The binder covers a patch of a bacterial FeS-binding protein formed by a short helix, the loops on either side of it and the start of a strand. It is an antibody Fv with a heavy chain (HC) and a light chain (LC), each numbered sequentially. All structures and outcomes here reflect how a prediction model sees the interface, and none is a laboratory measurement.

Target sequence: MSNVRIHLTFPDIESRKPVIYEMGKTYNVITNIRRADMTEKTGWMDLEISGSDVDIDKAIDYLKNKKIMVSPIEGDVIE

Starting binder: VH: QVQLVQSGAELKKPGASVKLSCKASGYTFTEYWISWVKQATGQGLEWIGEINPNTGTTYYNEKFKGRATLTADKSTSTAYMELRSLRSEDSAVYFCARDSYEVGMDIWGTGTTVTVSS VL: DIQMTQSPSSLSASVGDRVTITCKASDHIDRFLAWYQQKPGQAPRLLISGASKLETGVPSRFSGSGTGKDYTLTISSLQPEDFATYYCQQYYTPPLTFGGGTKVEIK

Backbone model:
């Protein structure tokens, strides 16, 4: 069981809420939204994902396939 | 065969709690979420919440948050819904249903009738 | 929250009739729309998922269509076993929400 923290940058509003729900519903991971700021045009989110390494990789690939920018969170420790 | 078997009818007084069970068979319990749905007599369907039996992750309808608790026991393939501080408007049939993001609620239990009366 | 407005609330029809039930979401649900059939004293039964995908074992006289906010269930030739209440439901985002139901009665 691994735990990763990522920073998500959304290109448009349609990618935000349903994407995290869909990801958590489809892939066997636990998600925790730590911080978020969503506007009408764009948004960002700091997301914590827990699961097996394989399941986390699938979840991150899903986000990238939705054209969401995925960046590691600098300064945070993955535990 | 895939099925969800629900516990028997409950008669309760106002202020009590009830814990309903939903036992899954015929499929891998941890691969699907379980939703709970309320239907009062002659009324429509109202979603209470859902649980991932593998991770314990839950989502609740805000109308029931604070009074409803969803749990699951992987070892017995059984989901539970506890509803606290019962009132007369909680009298209803409560369904459990297997759900997924791909197809919605594809297998339903037969329902448990809860009657709350003084 | 996404409200689902279903119409009509009831209708009367004869065997062989074409029946159309509509469901409008208060926001876009991207075809994450299911249709259920419920007979008295029974649990709901999934008919259609993904707005138009017929569930295994459901007769081909049932069909679903729609995009965005507007969705339709059609029964092409009503059969005696089709007299029931029908519900739409969005499963796009929580809380999951149902339409108010459409009771289909014999004329």
């Amino acid at each position: 069981m691994s735990n990763v923290r990522i920073h998500l940058t959304f290109p448009d509003i349609e990618s935000r809420k349903p994407v995290i729900y869909e990801m958590g519903k489809t892939y066997n991971v636990i998600t925790n939204i730590r911080r978020a700021d969503m506007t009408e045009k764009t948004g960002w989110m700091d997301l914590e994902i827990s699961g097996s390494d394989v399941d986390i990789d699938k979840a991150i690939d899903y986000l990238k396939n939705k054209k969401i920018m995925v960046s590691p969170i600098e300064g945070d420790v993955i535990e | 065969q895939v099925q969800l078997v629900q516990s028997g009818a409950e008669l309760k007084k106002p202020g009590a709690s009830v814990k309903l069970s939903c036992k899954a068979s015929g499929y891998t319990f941890t691969e699907y979420w379980i939703s709970w749905v309320k239907q009062a007599t002659g009324q429509g369907l109202e979603w209470i919440g859902e649980i991932n039996p593998n991770t314990g992750t839950t989502y609740y309808n805000e109308k029931f948050k604070g009074r409803a608790t969803l749990t699951a026991d992987k070892s017995t393939s059984t989901a539970y819904m506890e509803l606290r501080s019962l009132r007369s408007e909680d009298s209803a049939v409560y369904f459990c249903a297997r759900d997924s993001y791909e197809v919605g609620m594809d297998i339903w239990g037969t329902g448990t009738t809860v009657t709350v009366s003084s | 929250d996404i409200q689902m407005t279903q119409s009509p609330s009831s209708l009367s029809a004869s065997v062989g009739d074409r029946v159309t039930i509509t469901c409008k979401a208060s926001d876009h649900i991207d075809r994450f729309l299911a249709w259920y059939q419920q007979k008295p004293g029974q649990a709901p039964r999934l008919l259609i998922s993904g707005a138009s995908k017929l569930e295994t074992g459901v007769p081909s006289r049932f069909s679903g269509s729609g995009t965005g906010k507007d969705y339709t269930l059609t029964i092409s030739s009503l059969q005696p076993e089709d007299f029931a209440t029908y519900y739409c439901q969005q499963y796009y985002t929580p809380p999951l929400t149902f339409g108010g139901g459409t009771k289909v009665e014999i004329k």

Binder residues carry the prefix HC or LC, and unprefixed residues belong to the target. Each trial is compared with the parent sequence, the best design up to that point.

Trial 1 makes the replacements HC D99H + LC L96Q. HC D99 forms a salt bridge with K25, and LC L96 grazes Y21. The pair is predicted to be strongly deleterious, and no reliable binding pose emerges. Losing a negative charge beside the lysine is a plausible cause, although the two replacements cannot be separated.

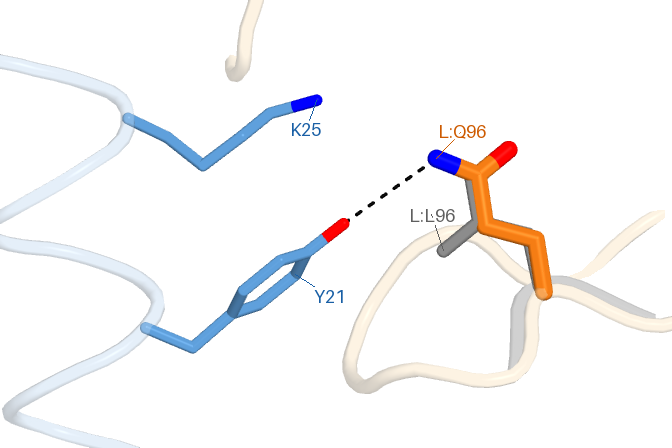
LC L96Q near Y21 and K25, with the old side chain in gray, the new one in orange and target residues in blue. Throughout, dashed lines are the polar contacts of just the one model drawn; a bond that most other predictions lack is treated as absent in the text.

Trial 2 tests HC N54R + HC Y101F. HC N54 hydrogen-bonds to N28, while HC Y101 rests against Y21, E22 and K25. Predicted affinity decreases, and the placement of the binder becomes uncertain. Arginine may fit poorly beside N28, or the tyrosine hydroxyl may matter in its polar surroundings.

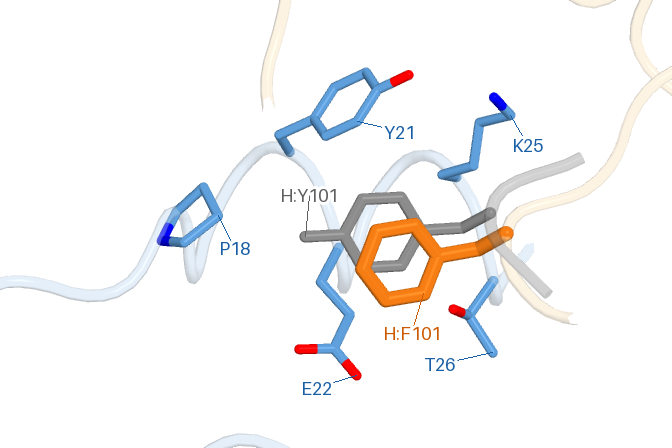
HC Y101F with P18, Y21, E22, K25 and T26.

In trial 3, HC S100D + LC P94I alters a serine at the edge of K25 and a proline packed against Y21. The combination is computed to be highly unfavorable and yields no dependable pose. An acid near a lysine might seem helpful, but any benefit could be outweighed by losing the proline, whose ring constrains the CDR-L3 backbone.

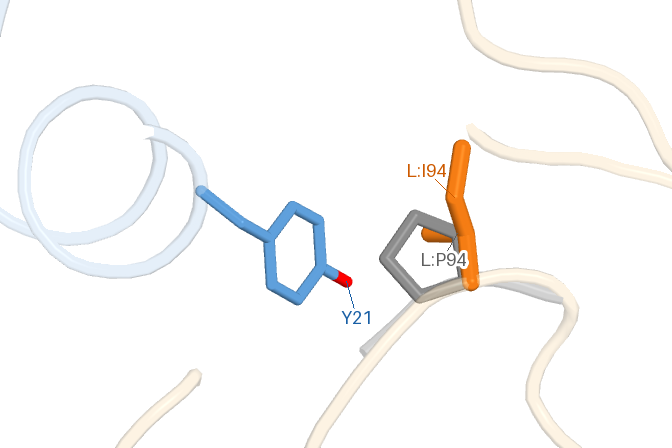
LC P94I beside Y21, overlaid on the parent pose.

Trial 4 introduces LC Y91F + LC T93S at two positions that only brush Y21. The variant is inferior by the score, and its pose is unresolved. Such marginal contacts do not explain the loss.

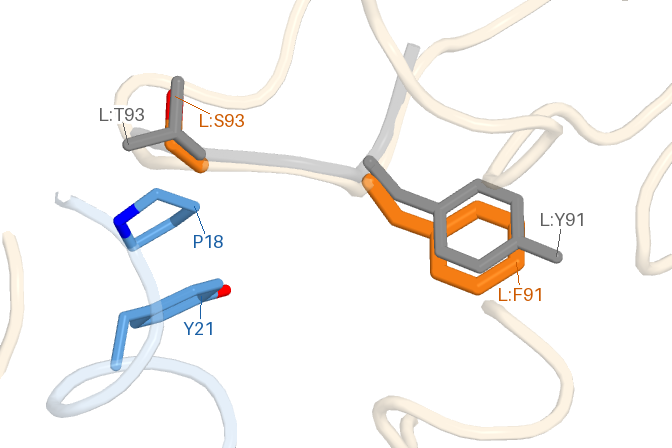
LC Y91F + LC T93S near P18 and Y21.

Trial 5 combines HC N54S + LC P94L, replacing the hydrogen-bond partner of N28 and the proline against Y21. Predicted affinity decreases sharply, with no well-defined complex. Serine may be too short to reach N28, and leucine may distort the light-chain loop.

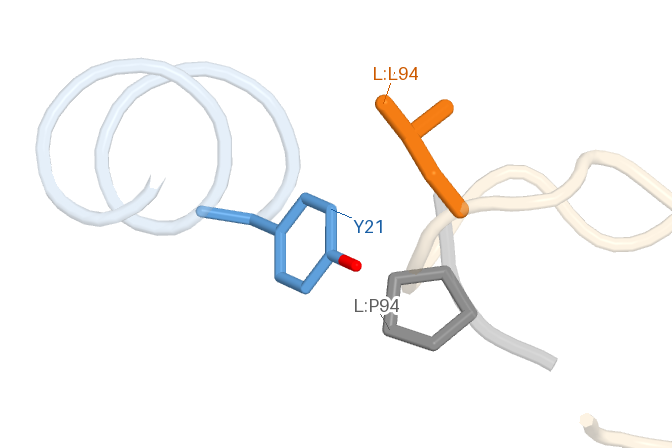
LC P94L beside Y21.

Trial 6 examines the same two contacts, to N28 and Y21, with HC N54L + LC P94L. This pair is also predicted to be strongly deleterious and lacks a reliable pose. The replacement shared with trial 5 casts suspicion on LC P94L, though neither trial isolates it.

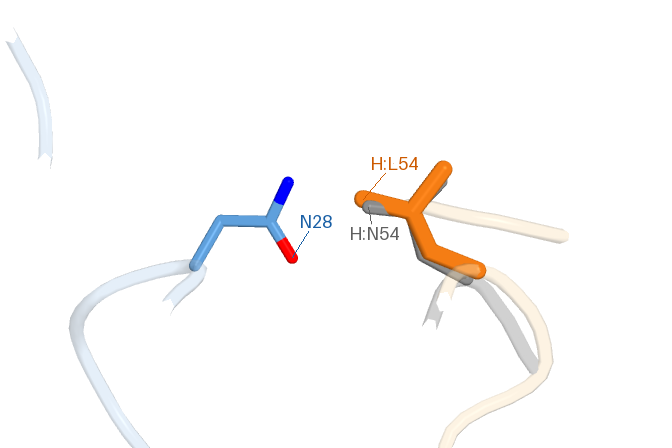
HC N54L beside N28, overlaid on the parent pose.

In trial 7, the replacements are HC W33Y + LC I29V. The tryptophan lies against K25, whereas the isoleucine has no persistent target contact. The result is computed to be highly unfavorable, and the binder cannot be placed with confidence. A smaller ring probably covers the lysine's hydrocarbon chain less well, but an indirect effect of LC I29V remains possible.

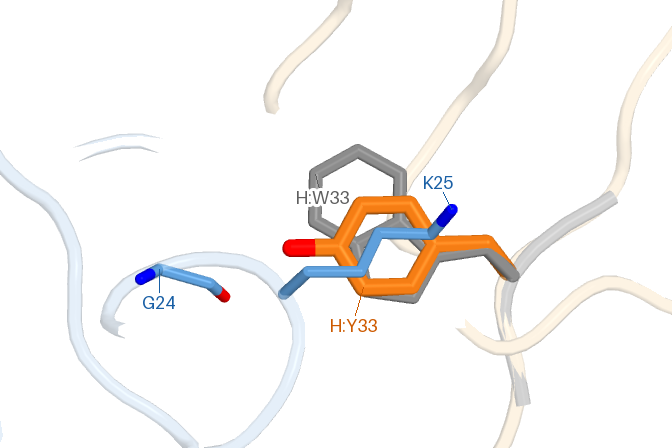
HC W33Y with G24 and K25, overlaid on the parent pose.

Trial 8 makes the single replacement HC T57Y, at a CDR-H2 threonine that scarcely reaches I30. It is predicted to be beneficial, and the variant becomes the parent sequence. The tyrosine packs against I30 and hydrogen-bonds to the backbone of T31. Nearby, HC N52 takes over the hydrogen bond to N28 from HC N54, which now packs against that residue, and HC E50 gains packing with K25. The larger side chain appears to fill a gap between the loop and the target strand.

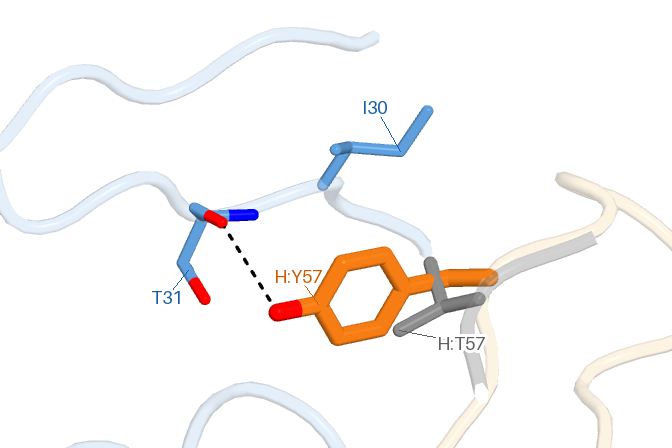
HC T57Y with I30 and T31.

Trial 9 tests LC P94T alone, replacing the proline that contacts Y21. Predicted affinity decreases. Threonine still packs against Y21, so simply keeping the contact is not enough. Proline's rigid, nonpolar ring probably suits this site better, an inference consistent with the isoleucine and leucine variants.

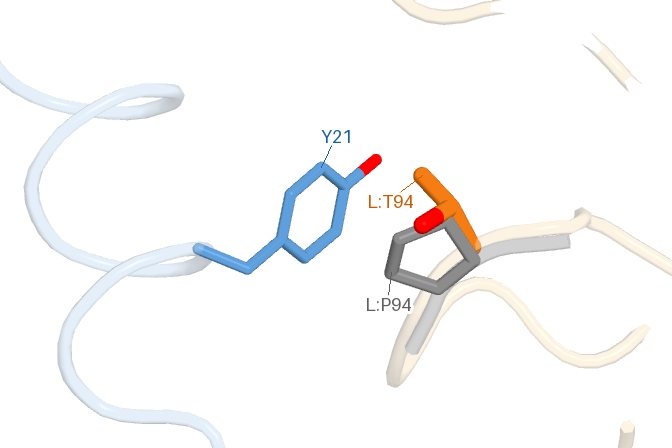
LC P94T beside Y21.

Trial 10 applies HC Y101T + LC Y92V. The heavy-chain tyrosine spans Y21, E22 and K25, and the light-chain tyrosine meets P18. By the score the variant is far inferior, and no credible pose remains. Short, branched side chains presumably cannot cover the surface that the two rings do, although each one's share is unknown.

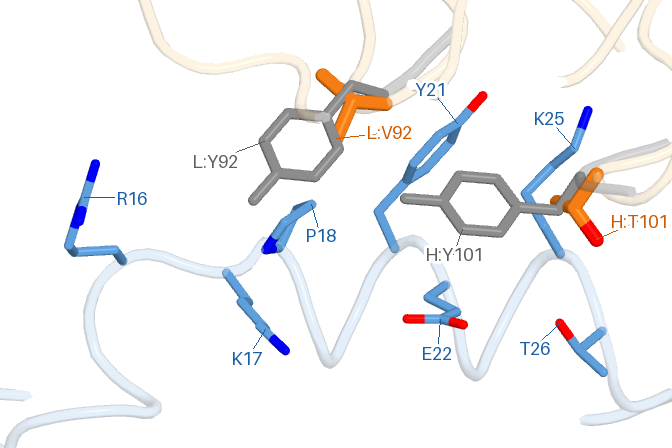
HC Y101T + LC Y92V with P18, Y21, E22 and K25, overlaid on the parent pose.

In trial 11, HC N52F replaces the asparagine that now hydrogen-bonds to N28. This one replacement is predicted to be strongly deleterious and leaves the pose undetermined. Phenylalanine cannot form the bond and may also crowd a site suited to a compact amide.

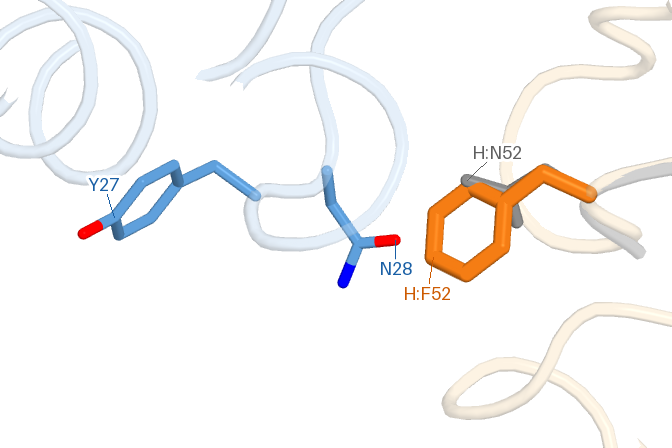
HC N52F with Y27 and N28, overlaid on the parent pose.

Trial 12 pairs HC N54F + HC Y59F, whose original residues pack against N28 and Y21, respectively. Predicted affinity increases, and both replacements enter the parent sequence. HC F54 keeps the contact with N28, HC F59 reaches K25 as well as Y21, and HC Y57 gains a further hydrogen bond to T31. With HC N52 bonding to N28, HC position 54 may be free to offer a broad nonpolar face. The earlier replacements there came in a different parent and with other partners, and the present gain cannot be assigned to either phenylalanine alone.

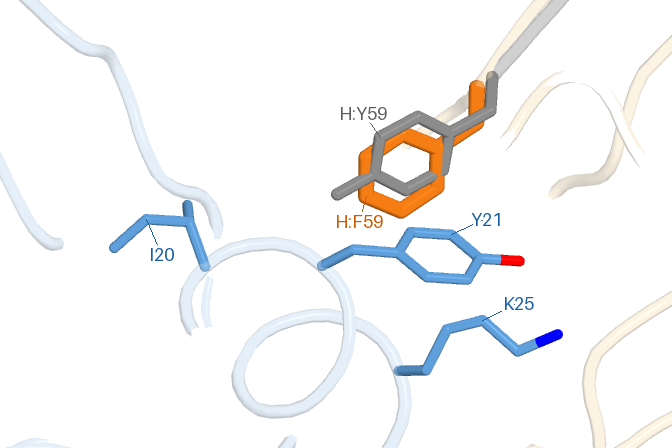
HC Y59F with I20, Y21 and K25.

Trial 13 introduces LC P94L + LC L96R, where both residues pack against Y21 in the current parent sequence. The pair is computed to be highly unfavorable, with no trustworthy pose. Besides removing the proline, it puts a positive charge near K25, which may disrupt the nonpolar setting of Y21 and repel the lysine.

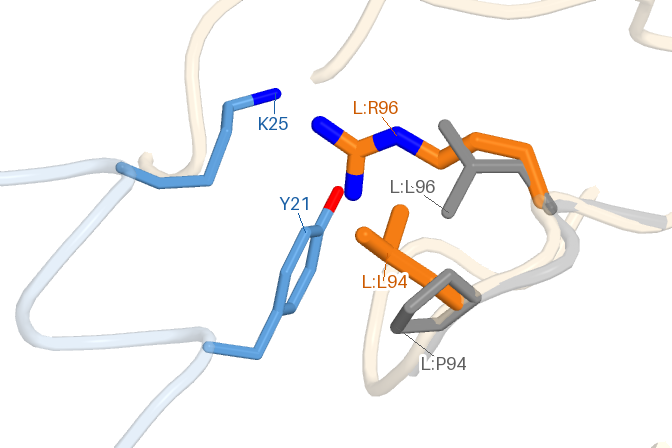
LC P94L + LC L96R with Y21 and K25, overlaid on the parent pose.

In trial 14, HC N52L + LC T93D replaces the hydrogen-bond partner of N28 and a threonine that now contacts P18. Predicted affinity decreases steeply, and the binding geometry is uncertain. Like phenylalanine, leucine cannot hydrogen-bond to N28 through its side chain, and a charged aspartate against the proline ring may add to the cost.

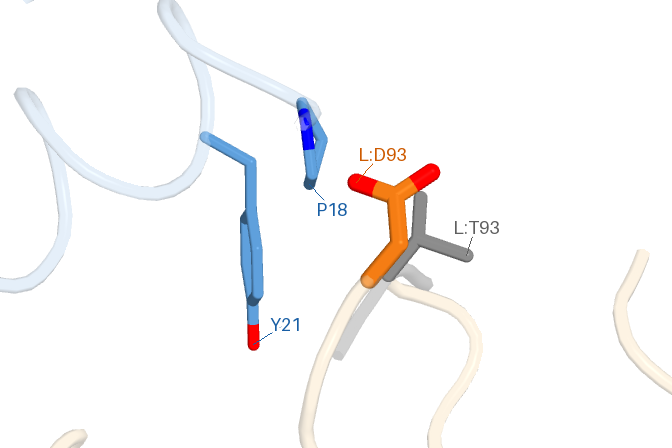
LC T93D with P18 and Y21, overlaid on the parent pose.

Trial 15 tests HC E50G + LC Y92S. HC E50 hydrogen-bonds to Y21 and both packs against K25 and forms a salt bridge with it. LC Y92 lies on K17 and P18 and hydrogen-bonds to the backbone of R16 and K17. The variant is far inferior by the score and has no convincing pose. Either truncation removes several interactions and could account for the result.

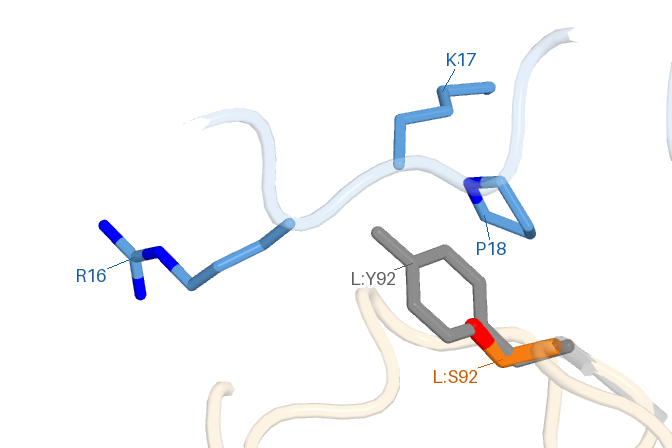
LC Y92S with R16, K17 and P18, overlaid on the parent pose.

Trial 16 makes HC Y32F + HC Y57F. HC Y32 has no lasting target contact, while HC Y57 packs against I30 and hydrogen-bonds to T31, including its backbone. The pair is predicted to be beneficial and is carried forward. HC F57 gives up the hydrogen bonds but packs against both I30 and T31, and HC F32 remains out of contact. This suggests that the ring matters more than the hydroxyl at HC position 57, although an indirect contribution from HC Y32F is not excluded.

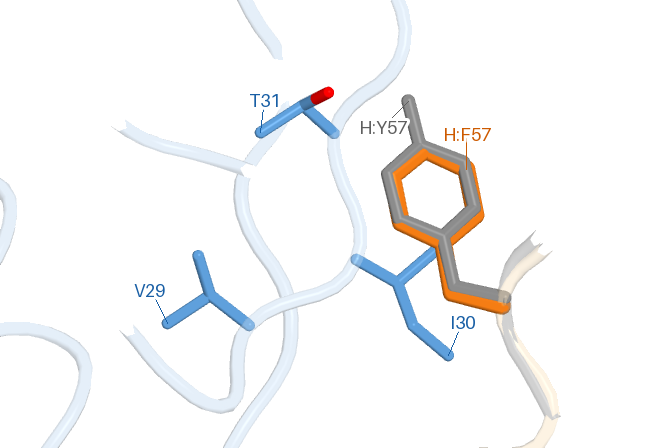
HC Y57F with V29, I30 and T31.

The best design overall is that of trial 16, which differs from the start by HC Y32F + HC N54F + HC T57F + HC Y59F. It is far superior to the start by the score, and its modelled interface is of moderate confidence.

Final binder: VH: QVQLVQSGAELKKPGASVKLSCKASGYTFTEFWISWVKQATGQGLEWIGEINPFTGFTFYNEKFKGRATLTADKSTSTAYMELRSLRSEDSAVYFCARDSYEVGMDIWGTGTTVTVSS VL: DIQMTQSPSSLSASVGDRVTITCKASDHIDRFLAWYQQKPGQAPRLLISGASKLETGVPSRFSGSGTGKDYTLTISSLQPEDFATYYCQQYYTPPLTFGGGTKVEIK

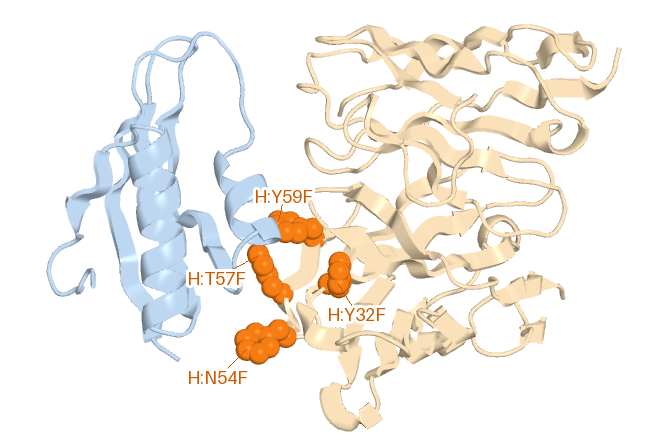
The whole final complex, with the target in pale blue, the binder in pale orange and side chains that differ from the start as orange spheres.

The predictions favor a binder centered on Y21 and K25. K25 takes acidic partners at HC E50 and HC D99 and aromatic cover from HC W33, HC F59 and HC Y101. Y21 hydrogen-bonds to HC E50 and is enclosed by HC F59, HC Y101, LC P94 and LC L96. At one flank, LC Y92 and LC T93 cover P18, and LC D30 pairs with K17. At the other, N28 is best served by a compact hydrogen-bonding residue at HC position 52, with HC F54 and HC T55 packing alongside, while I30 and T31 favor an aromatic ring at HC position 57.

The predictions argue most directly against replacing LC P94 or putting a bulky nonpolar residue at HC position 52. On the weaker evidence of paired replacements, they also disfavor removing the acids around K25, placing a positive charge near it, or shrinking the aromatic residues that cover the helix and P18.